# Mutating a nanobody against a Clostridiaceae integrase

The target is an integrase from Clostridiaceae, possibly a single domain of it.

Target sequence: MAVTIEKVNDNYIMVSFNYSYDNVLAIKKIEGSRWNEGKKAWIVPNTNKALHAISVAFCDEDIIFDSSIDLFDL

Starting nanobody, numbered sequentially along the chain: QLQLVESGGGLVQAGGSLRLSCTASGSAFFMGWFRQGPGKEREFVASIDPQMNFYYYVDSVKGRFTISRDNAKNTLYLQMNSLKSEDTAVYYCAAYAGLFPGASIHWGKGTRVTVSS

Backbone model:
Amino acid sequence: MAVTIEKVNDNYIMVSFNYSYDNVLAIKKIEGSRWNEGKKAWIVPNTNKALHAISVAFCDEDIIFDSSIDLFDL
Amino acid sequence: QLQLVESGGGLVQAGGSLRLSCTASGSAFFMGWFRQGPGKEREFVASIDPQMNFYYYVDSVKGRFTISRDNAKNTLYLQMNSLKSEDTAVYYCAAYAGLFPGASIHWGKGTRVTVSS
Repeated sequence: MAVTIEKVNDNYIMVSFNYSYDNVLAIKKIEGSRWNEGKKAWIVPNTNKALHAISVAFCDEDIIFDSSIDLFDL
Repeated sequence: QLQLVESGGGLVQAGGSLRLSCTASGSAFFMGWFRQGPGKEREFVASIDPQMNFYYYVDSVKGRFTISRDNAKNTLYLQMNSLKSEDTAVYYCAAYAGLFPGASIHWGKGTRVTVSS
């Protein structure tokens, strides 16, 4: 099972996964996450805090960064 | 390719302490510790971001374990205090080198911690 991360704009990313109760609970715990019905995906702030929370929440999943994702400065 | 080498494992009495280290071959983004006990699945232990602003711990280790990192040395640490027999496991260092297309988590080979009662 995989979790895909795509850039929406400089402020937001889109997180997509196959539905499961556990996955929805996990994404809901991430501050600022919102369901977007039109995209059928979760919109999450494009911040290191949110990306770190995603990596922890979905640590048992393959996380795929879409080609729309720019390189982050370290 | 990012390489991760753990050290500091060993045999310790219950109630004792150990400090694990993980040296990365280059700079890393998110870094963390996982562990796999005998006959168990690998589980998340702790994670820290590159700016050292956000810390995550599994509930069973909160208050006992402290994750930290030294970015100048590309080294991750896990201070383990008040060790219990259930902490017995192989501890793995894990890291993302960066967040970009094709990025994946990198794993060390692990260091063994045995807690005797």

All structures and outcomes here are computed predictions, with no experimental confirmation.

## Step 1: F54R

F54R makes predicted binding weaker. The binder's F54 rests against target K49, and with arginine there the nanobody cannot be placed reliably. Setting a positive charge beside a lysine may create repulsion. The starting design remains the current lead.

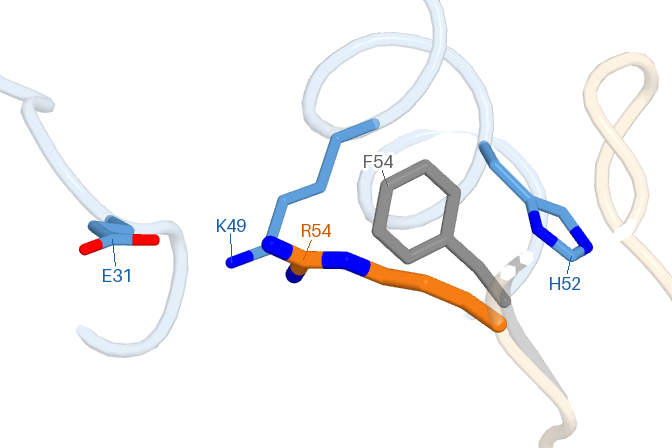
F54R overlaid on the earlier pose, with the old side chain gray, the new one orange, and target E31, K49 and H52 blue. Each close-up shows one of several predicted models, with close polar atoms joined by dashes; the discussion ignores those that don't recur across predictions.

## Step 2: S47F, I48L, F54W, L99F

If these four mutations go ahead, the current lead is expected to remain the better binder. Binder S47 hydrogen-bonds to target H52, which phenylalanine's side chain cannot do. Binder L99 sits among target L51, F65 and F72, where a ring might be crowded. The variant's placement is uncertain, and no single mutation can be blamed.

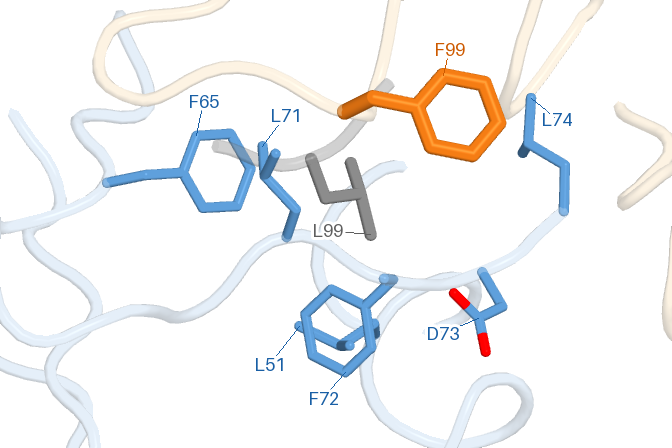
L99F overlaid on the earlier pose, with target L51, F65 and F72.

## Step 3: Y96F, P101R, A103L

In the Y96F, P101R, A103L mutant, predicted binding is diminished. In the current lead, P101 meets target S67, A103 meets target F65, and Y96 only grazes the surface. The mutant has no dependable bound structure, so contacts cannot explain the loss.

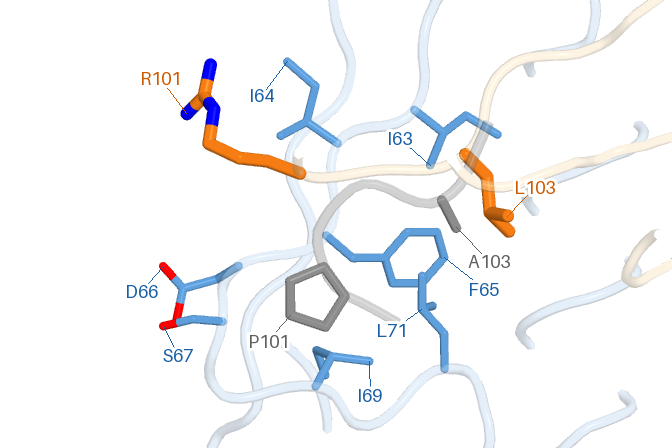
P101R and A103L with target I63, F65 and S67.

## Step 4: S47Y, Q51I, F100I, P101Q

Swapping in S47Y, Q51I, F100I and P101Q leaves a weaker predicted binder, with no reliable docking. The set removes the serine that bonds to target H52, the ring against target L71 and the proline against target S67. Any of these losses could matter.

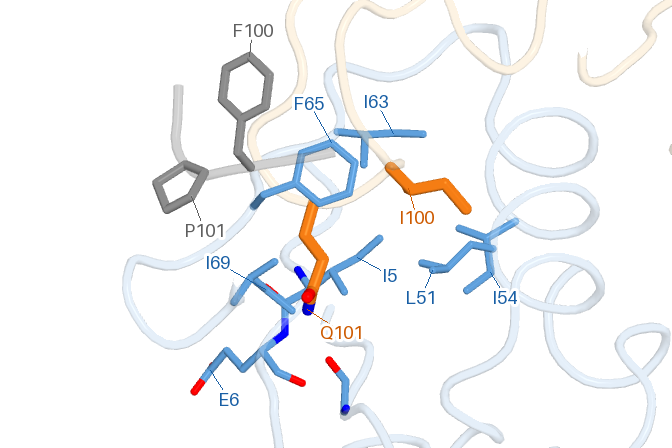
F100I and P101Q overlaid on the earlier pose, with target L51, I63, F65 and I69.

## Step 5: F30I, Y96L, F100Y

Once F30I, Y96L and F100Y are made, the modelled interaction is undermined and its geometry becomes uncertain. Binder F30 lies across L51, H52 and S55 of a target helix. Isoleucine may cover that patch less well than a flat ring, though its effect is not isolated.

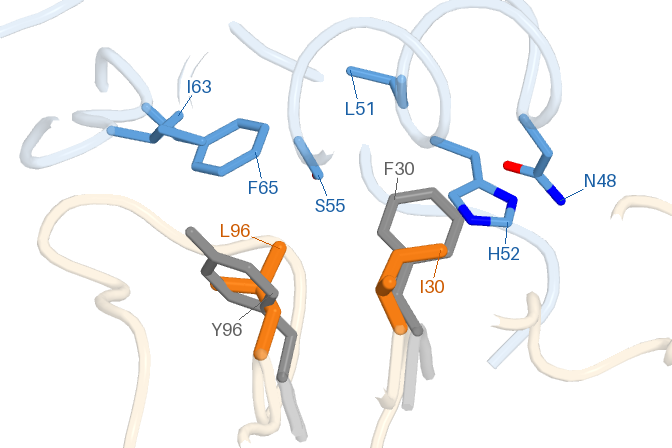
F30I and Y96L with target L51, H52, S55 and I63.

## Step 6: P101R, G102I, A103L

Together, P101R, G102I and A103L make predicted binding stronger, and this variant becomes the current lead. The nanobody shifts, and a loop that simply touched target F65 and S67 now pairs with a target strand. Binder R101 and L103 form backbone-to-backbone hydrogen bonds with target F65 and I63, respectively. R101 also bonds to the backbone of target D66 and I69, while binder I102 leans on target D62 and I64. Elsewhere, binder L99 loses contact with target L51 and F65.

Step 3 shared P101R and A103L, so their value seems to depend on adding I102, keeping Y96 at this stage, or both.

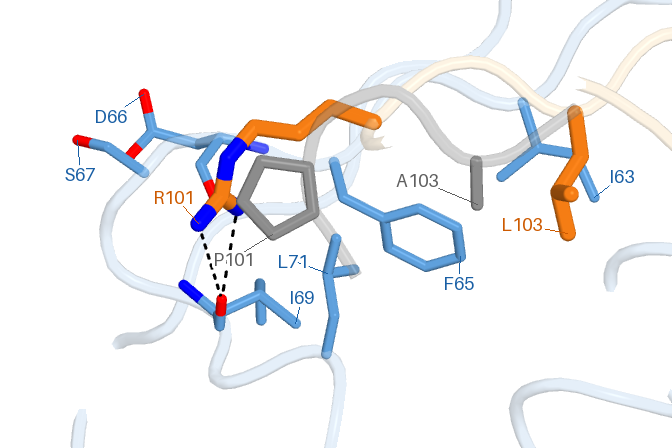
P101R and A103L with target I63, F65, D66 and I69.

## Step 7: Y96E, F100Y, R101I, S104N

If these mutations go ahead, the current lead is predicted to be by far the better binder. Isoleucine cannot reproduce the side-chain hydrogen bonds of binder R101, and Y96E puts a negative charge near target E61 and D62. Either might explain why no credible complex emerges.

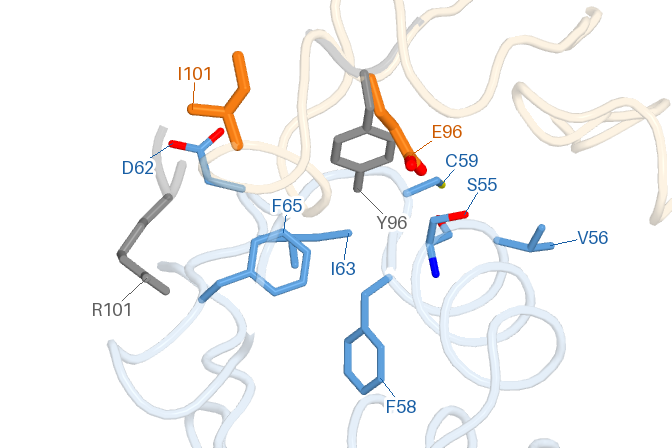
R101I and Y96E overlaid on the earlier pose, with target S55, D62, I63 and F65.

## Step 8: L103P

In the L103P mutant, computed binding is greatly diminished. Binder L103 pairs its backbone with target I63 and touches target F65, whereas the mutant finds no convincing position. Proline lacks an amide hydrogen and restricts the backbone, so it probably breaks the strand pairing.

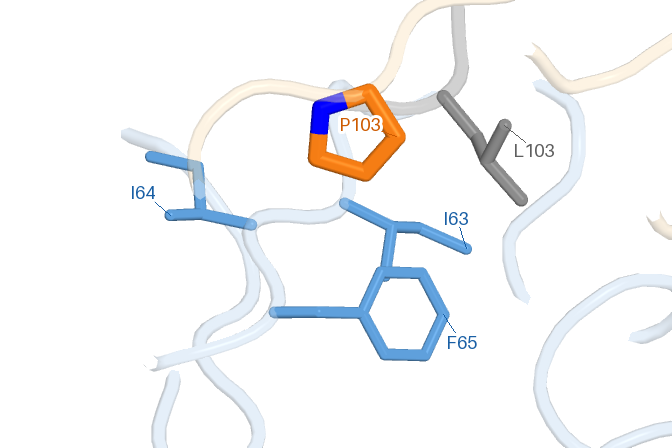
L103P with target I63, I64 and F65.

## Step 9: F30Y

Swapping in F30Y gives a stronger predicted binder, and the mutation is carried forward. The ring keeps its contacts with target L51, H52 and S55 and gains a hydrogen bond to the H52 backbone. The hydroxyl appears to add a polar anchor without sacrificing packing.

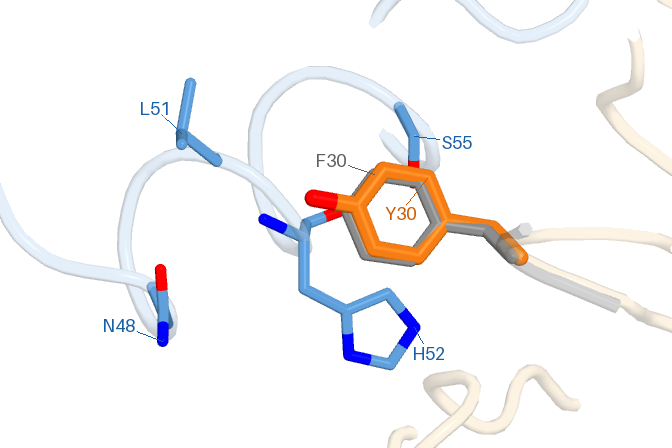
F30Y with target L51, H52 and S55.

## Step 10: S47Y, F54Q, Y56V

Once S47Y, F54Q and Y56V are made, the predicted interaction is severely undermined. All three positions face the target helix: binder S47 bonds to its H52, F54 covers its N48 and K49, and Y56 touches its A53. As with the other sets that put a ring at position 47, the docking is unreliable. That suggests limited room, although position 47 never changes alone.

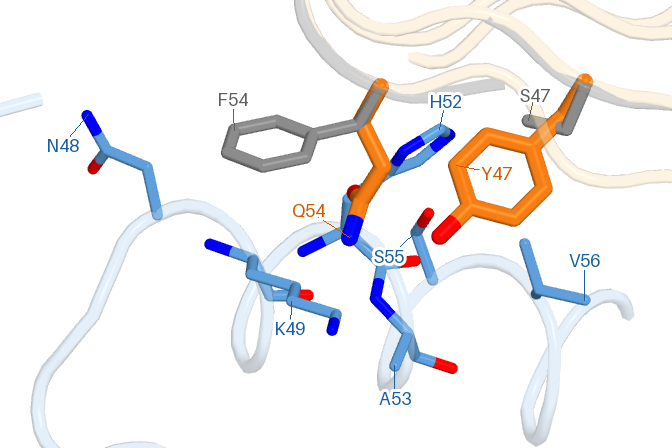
S47Y and F54Q overlaid on the earlier pose, with target N48, K49 and H52.

## Step 11: G98L

G98L makes predicted binding much stronger and joins the current lead. Glycine offers no lasting contact, whereas leucine reaches target F65, a natural partner for a greasy side chain. Nearby, binder Y96 and R101 gain hydrogen bonds to the backbone of target S55 and F65, respectively, and binder L103 settles against target I63. Leucine may both fill a gap and steady the loop.

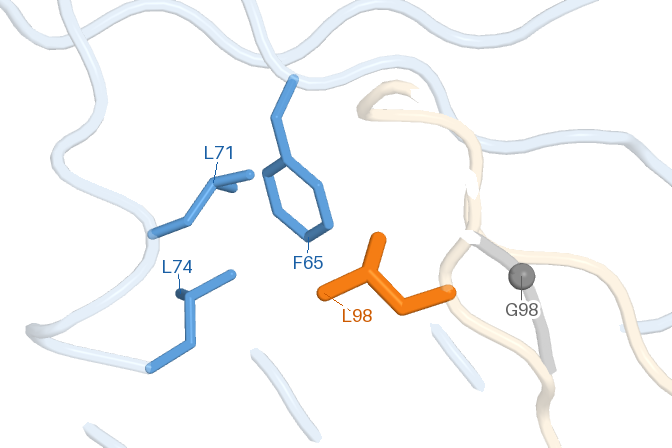
G98L with target F65, L71 and L74.

## Step 12: F29Y, Y96F, S104G

If F29Y, Y96F and S104G go ahead, the current lead is expected to bind far better than the variant. Binder position 29 still touches target L74, but position 96 loses its hydrogen bond to target S55, and position 104 its bond to target D62. Binder Y30, though unchanged, loses its bond to target H52 and its contact with S55. The cost may therefore extend beyond the mutated sites.

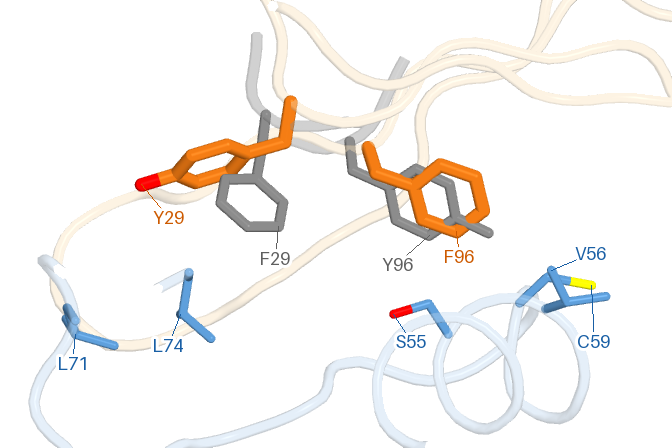
Y96F and F29Y with target S55, C59 and L74.

## Step 13: F29T

For the F29T mutant, modelled binding is diminished. The short threonine no longer holds target L74, and binder Y30 loses the same contacts as in step 12. New contacts from binder L98 to target L71 and from binder W107 to target C59 do not compensate. Both variants at position 29 disturb Y30, which suggests that F29 helps position its neighbor.

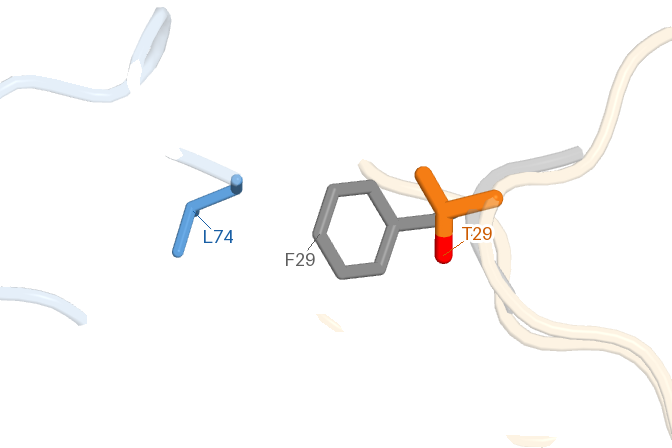
F29T with target L74.

## Step 14: Y96F

Swapping in Y96F leaves an about equally good predicted binder, and the current lead stays. The hydrogen bond to the backbone of target S55 disappears, but the ring stays against S55 and also meets target C59. The hydroxyl seems dispensable here, so the loss in step 12 likely involves F29Y, S104G or the combination.

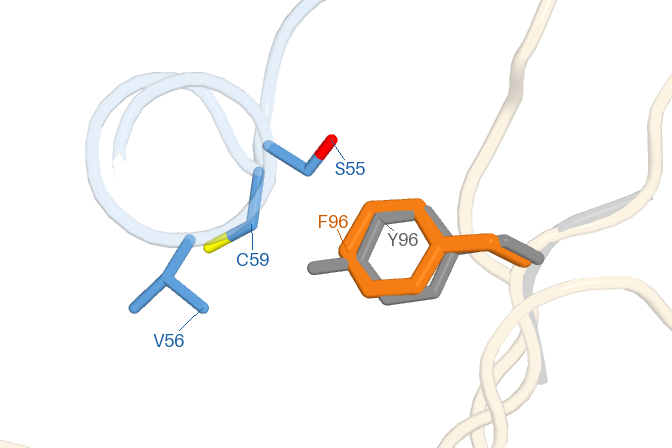
Y96F with target S55, V56 and C59.

## Step 15: F54I, Y96F, A97V, S104R

Once these four mutations are made, the computed interaction is strengthened, and all are carried forward. Binder R104 forms a salt bridge with target D62 in place of serine's hydrogen bond. Binder I54 keeps the contact with target N48, F96 behaves as in step 14, and V97 makes no persistent contact. Binder F29 also gains target L51, while binder L103 loses target F65. The salt bridge is a tempting explanation, but this step does not isolate it.

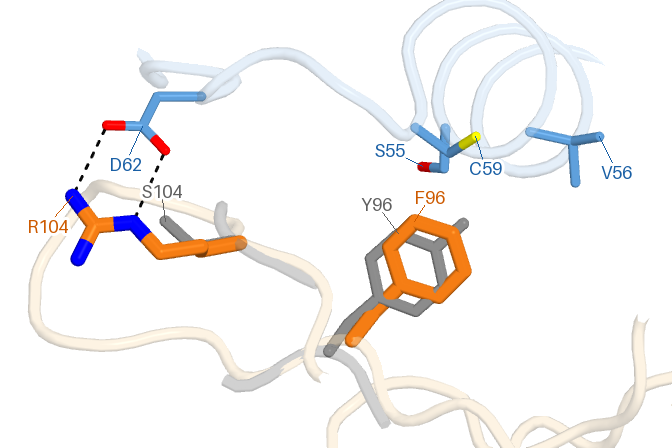
Y96F and S104R with target S55, C59 and D62.

## Step 16: R104N

R104N makes predicted binding essentially no different, so the current lead keeps R104. Asparagine gives up the salt bridge and only brushes target D62. The charge pair thus seems unnecessary for the previous gain, perhaps because water competes for both partners.

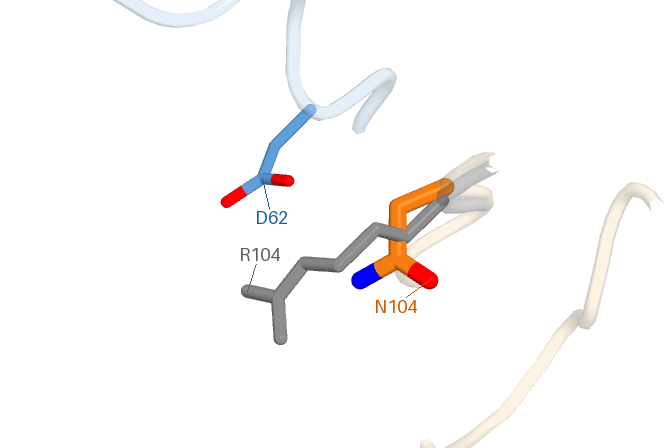
R104N with target D62.

## Step 17: M52L, F100D, L103R

If M52L, F100D and L103R go ahead, the current lead remains much the better binder in the prediction. Binder M52 and F100 only skim target N48 and L71, respectively, whereas binder L103 both pairs with and nestles against target I63. The variant cannot be docked with confidence, and a charge at that nonpolar contact is a plausible cause.

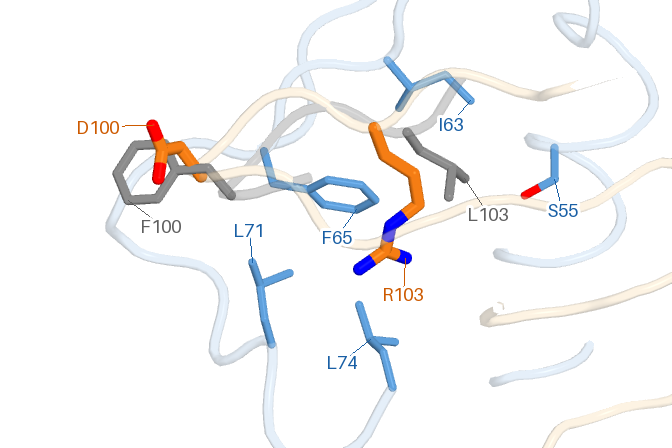
L103R and F100D with target I63, F65 and L71.

## Step 18: F100D

In the F100D mutant, predicted binding is roughly preserved, and the current lead stays. The mutation costs only a glancing contact with target L71. This tolerance points toward L103R as the problem in step 17, though M52L or a combined effect remains possible.

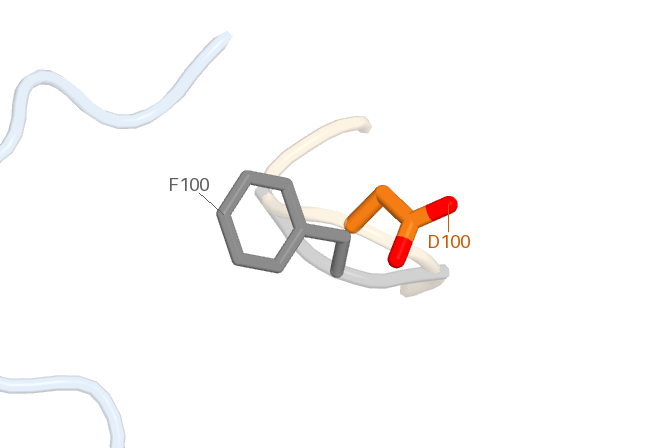
F100D, with no target residue close enough to be drawn.

## The final design

The best design carries F30Y, F54I, Y96F, A97V, G98L, P101R, G102I, A103L and S104R. It is predicted to bind far better than the starting nanobody, with a confidently modelled interface.

Final sequence: QLQLVESGGGLVQAGGSLRLSCTASGSAFYMGWFRQGPGKEREFVASIDPQMNIYYYVDSVKGRFTISRDNAKNTLYLQMNSLKSEDTAVYYCAAFVLLFRILRIHWGKGTRVTVSS

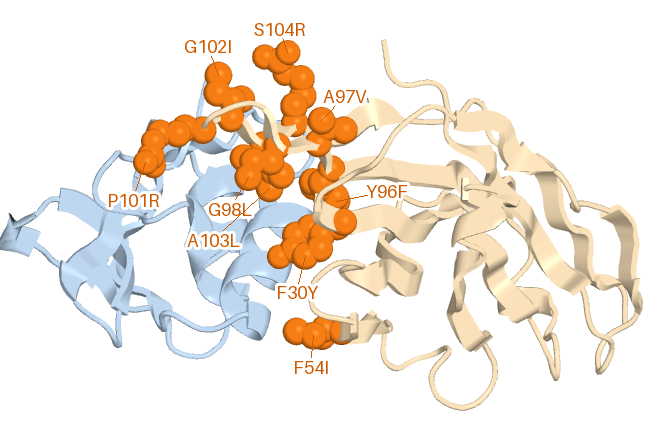
The whole final complex, with the target pale blue, the binder pale orange and the side chains that differ from the start as orange spheres.

## What this target wants from a binder

The predictions favor a binder that pairs with the target strand at I63 to F65 and covers the helix around H52 and S55. At the strand, they favor binder R101, I102 and L103 as a group, combining backbone pairing, arginine's hydrogen bonds and nonpolar packing. A hydrophobic leucine at binder position 98, against target F65, gives the largest predicted gain from a single mutation.

At the helix, they favor tyrosine at binder position 30, supported by phenylalanine at 29, and accept either ring at 96. A small hydrogen-bonding residue at 47 also appears preferable, on evidence from combined mutations only. Binder positions 100 and 104 are more forgiving, accepting aspartate and asparagine, respectively.

The binder changes to avoid, according to the predictions, are threonine at 29, arginine at 54 beside target K49, probably a charge at 103, and above all a proline at 103, where the backbone pairs with the target.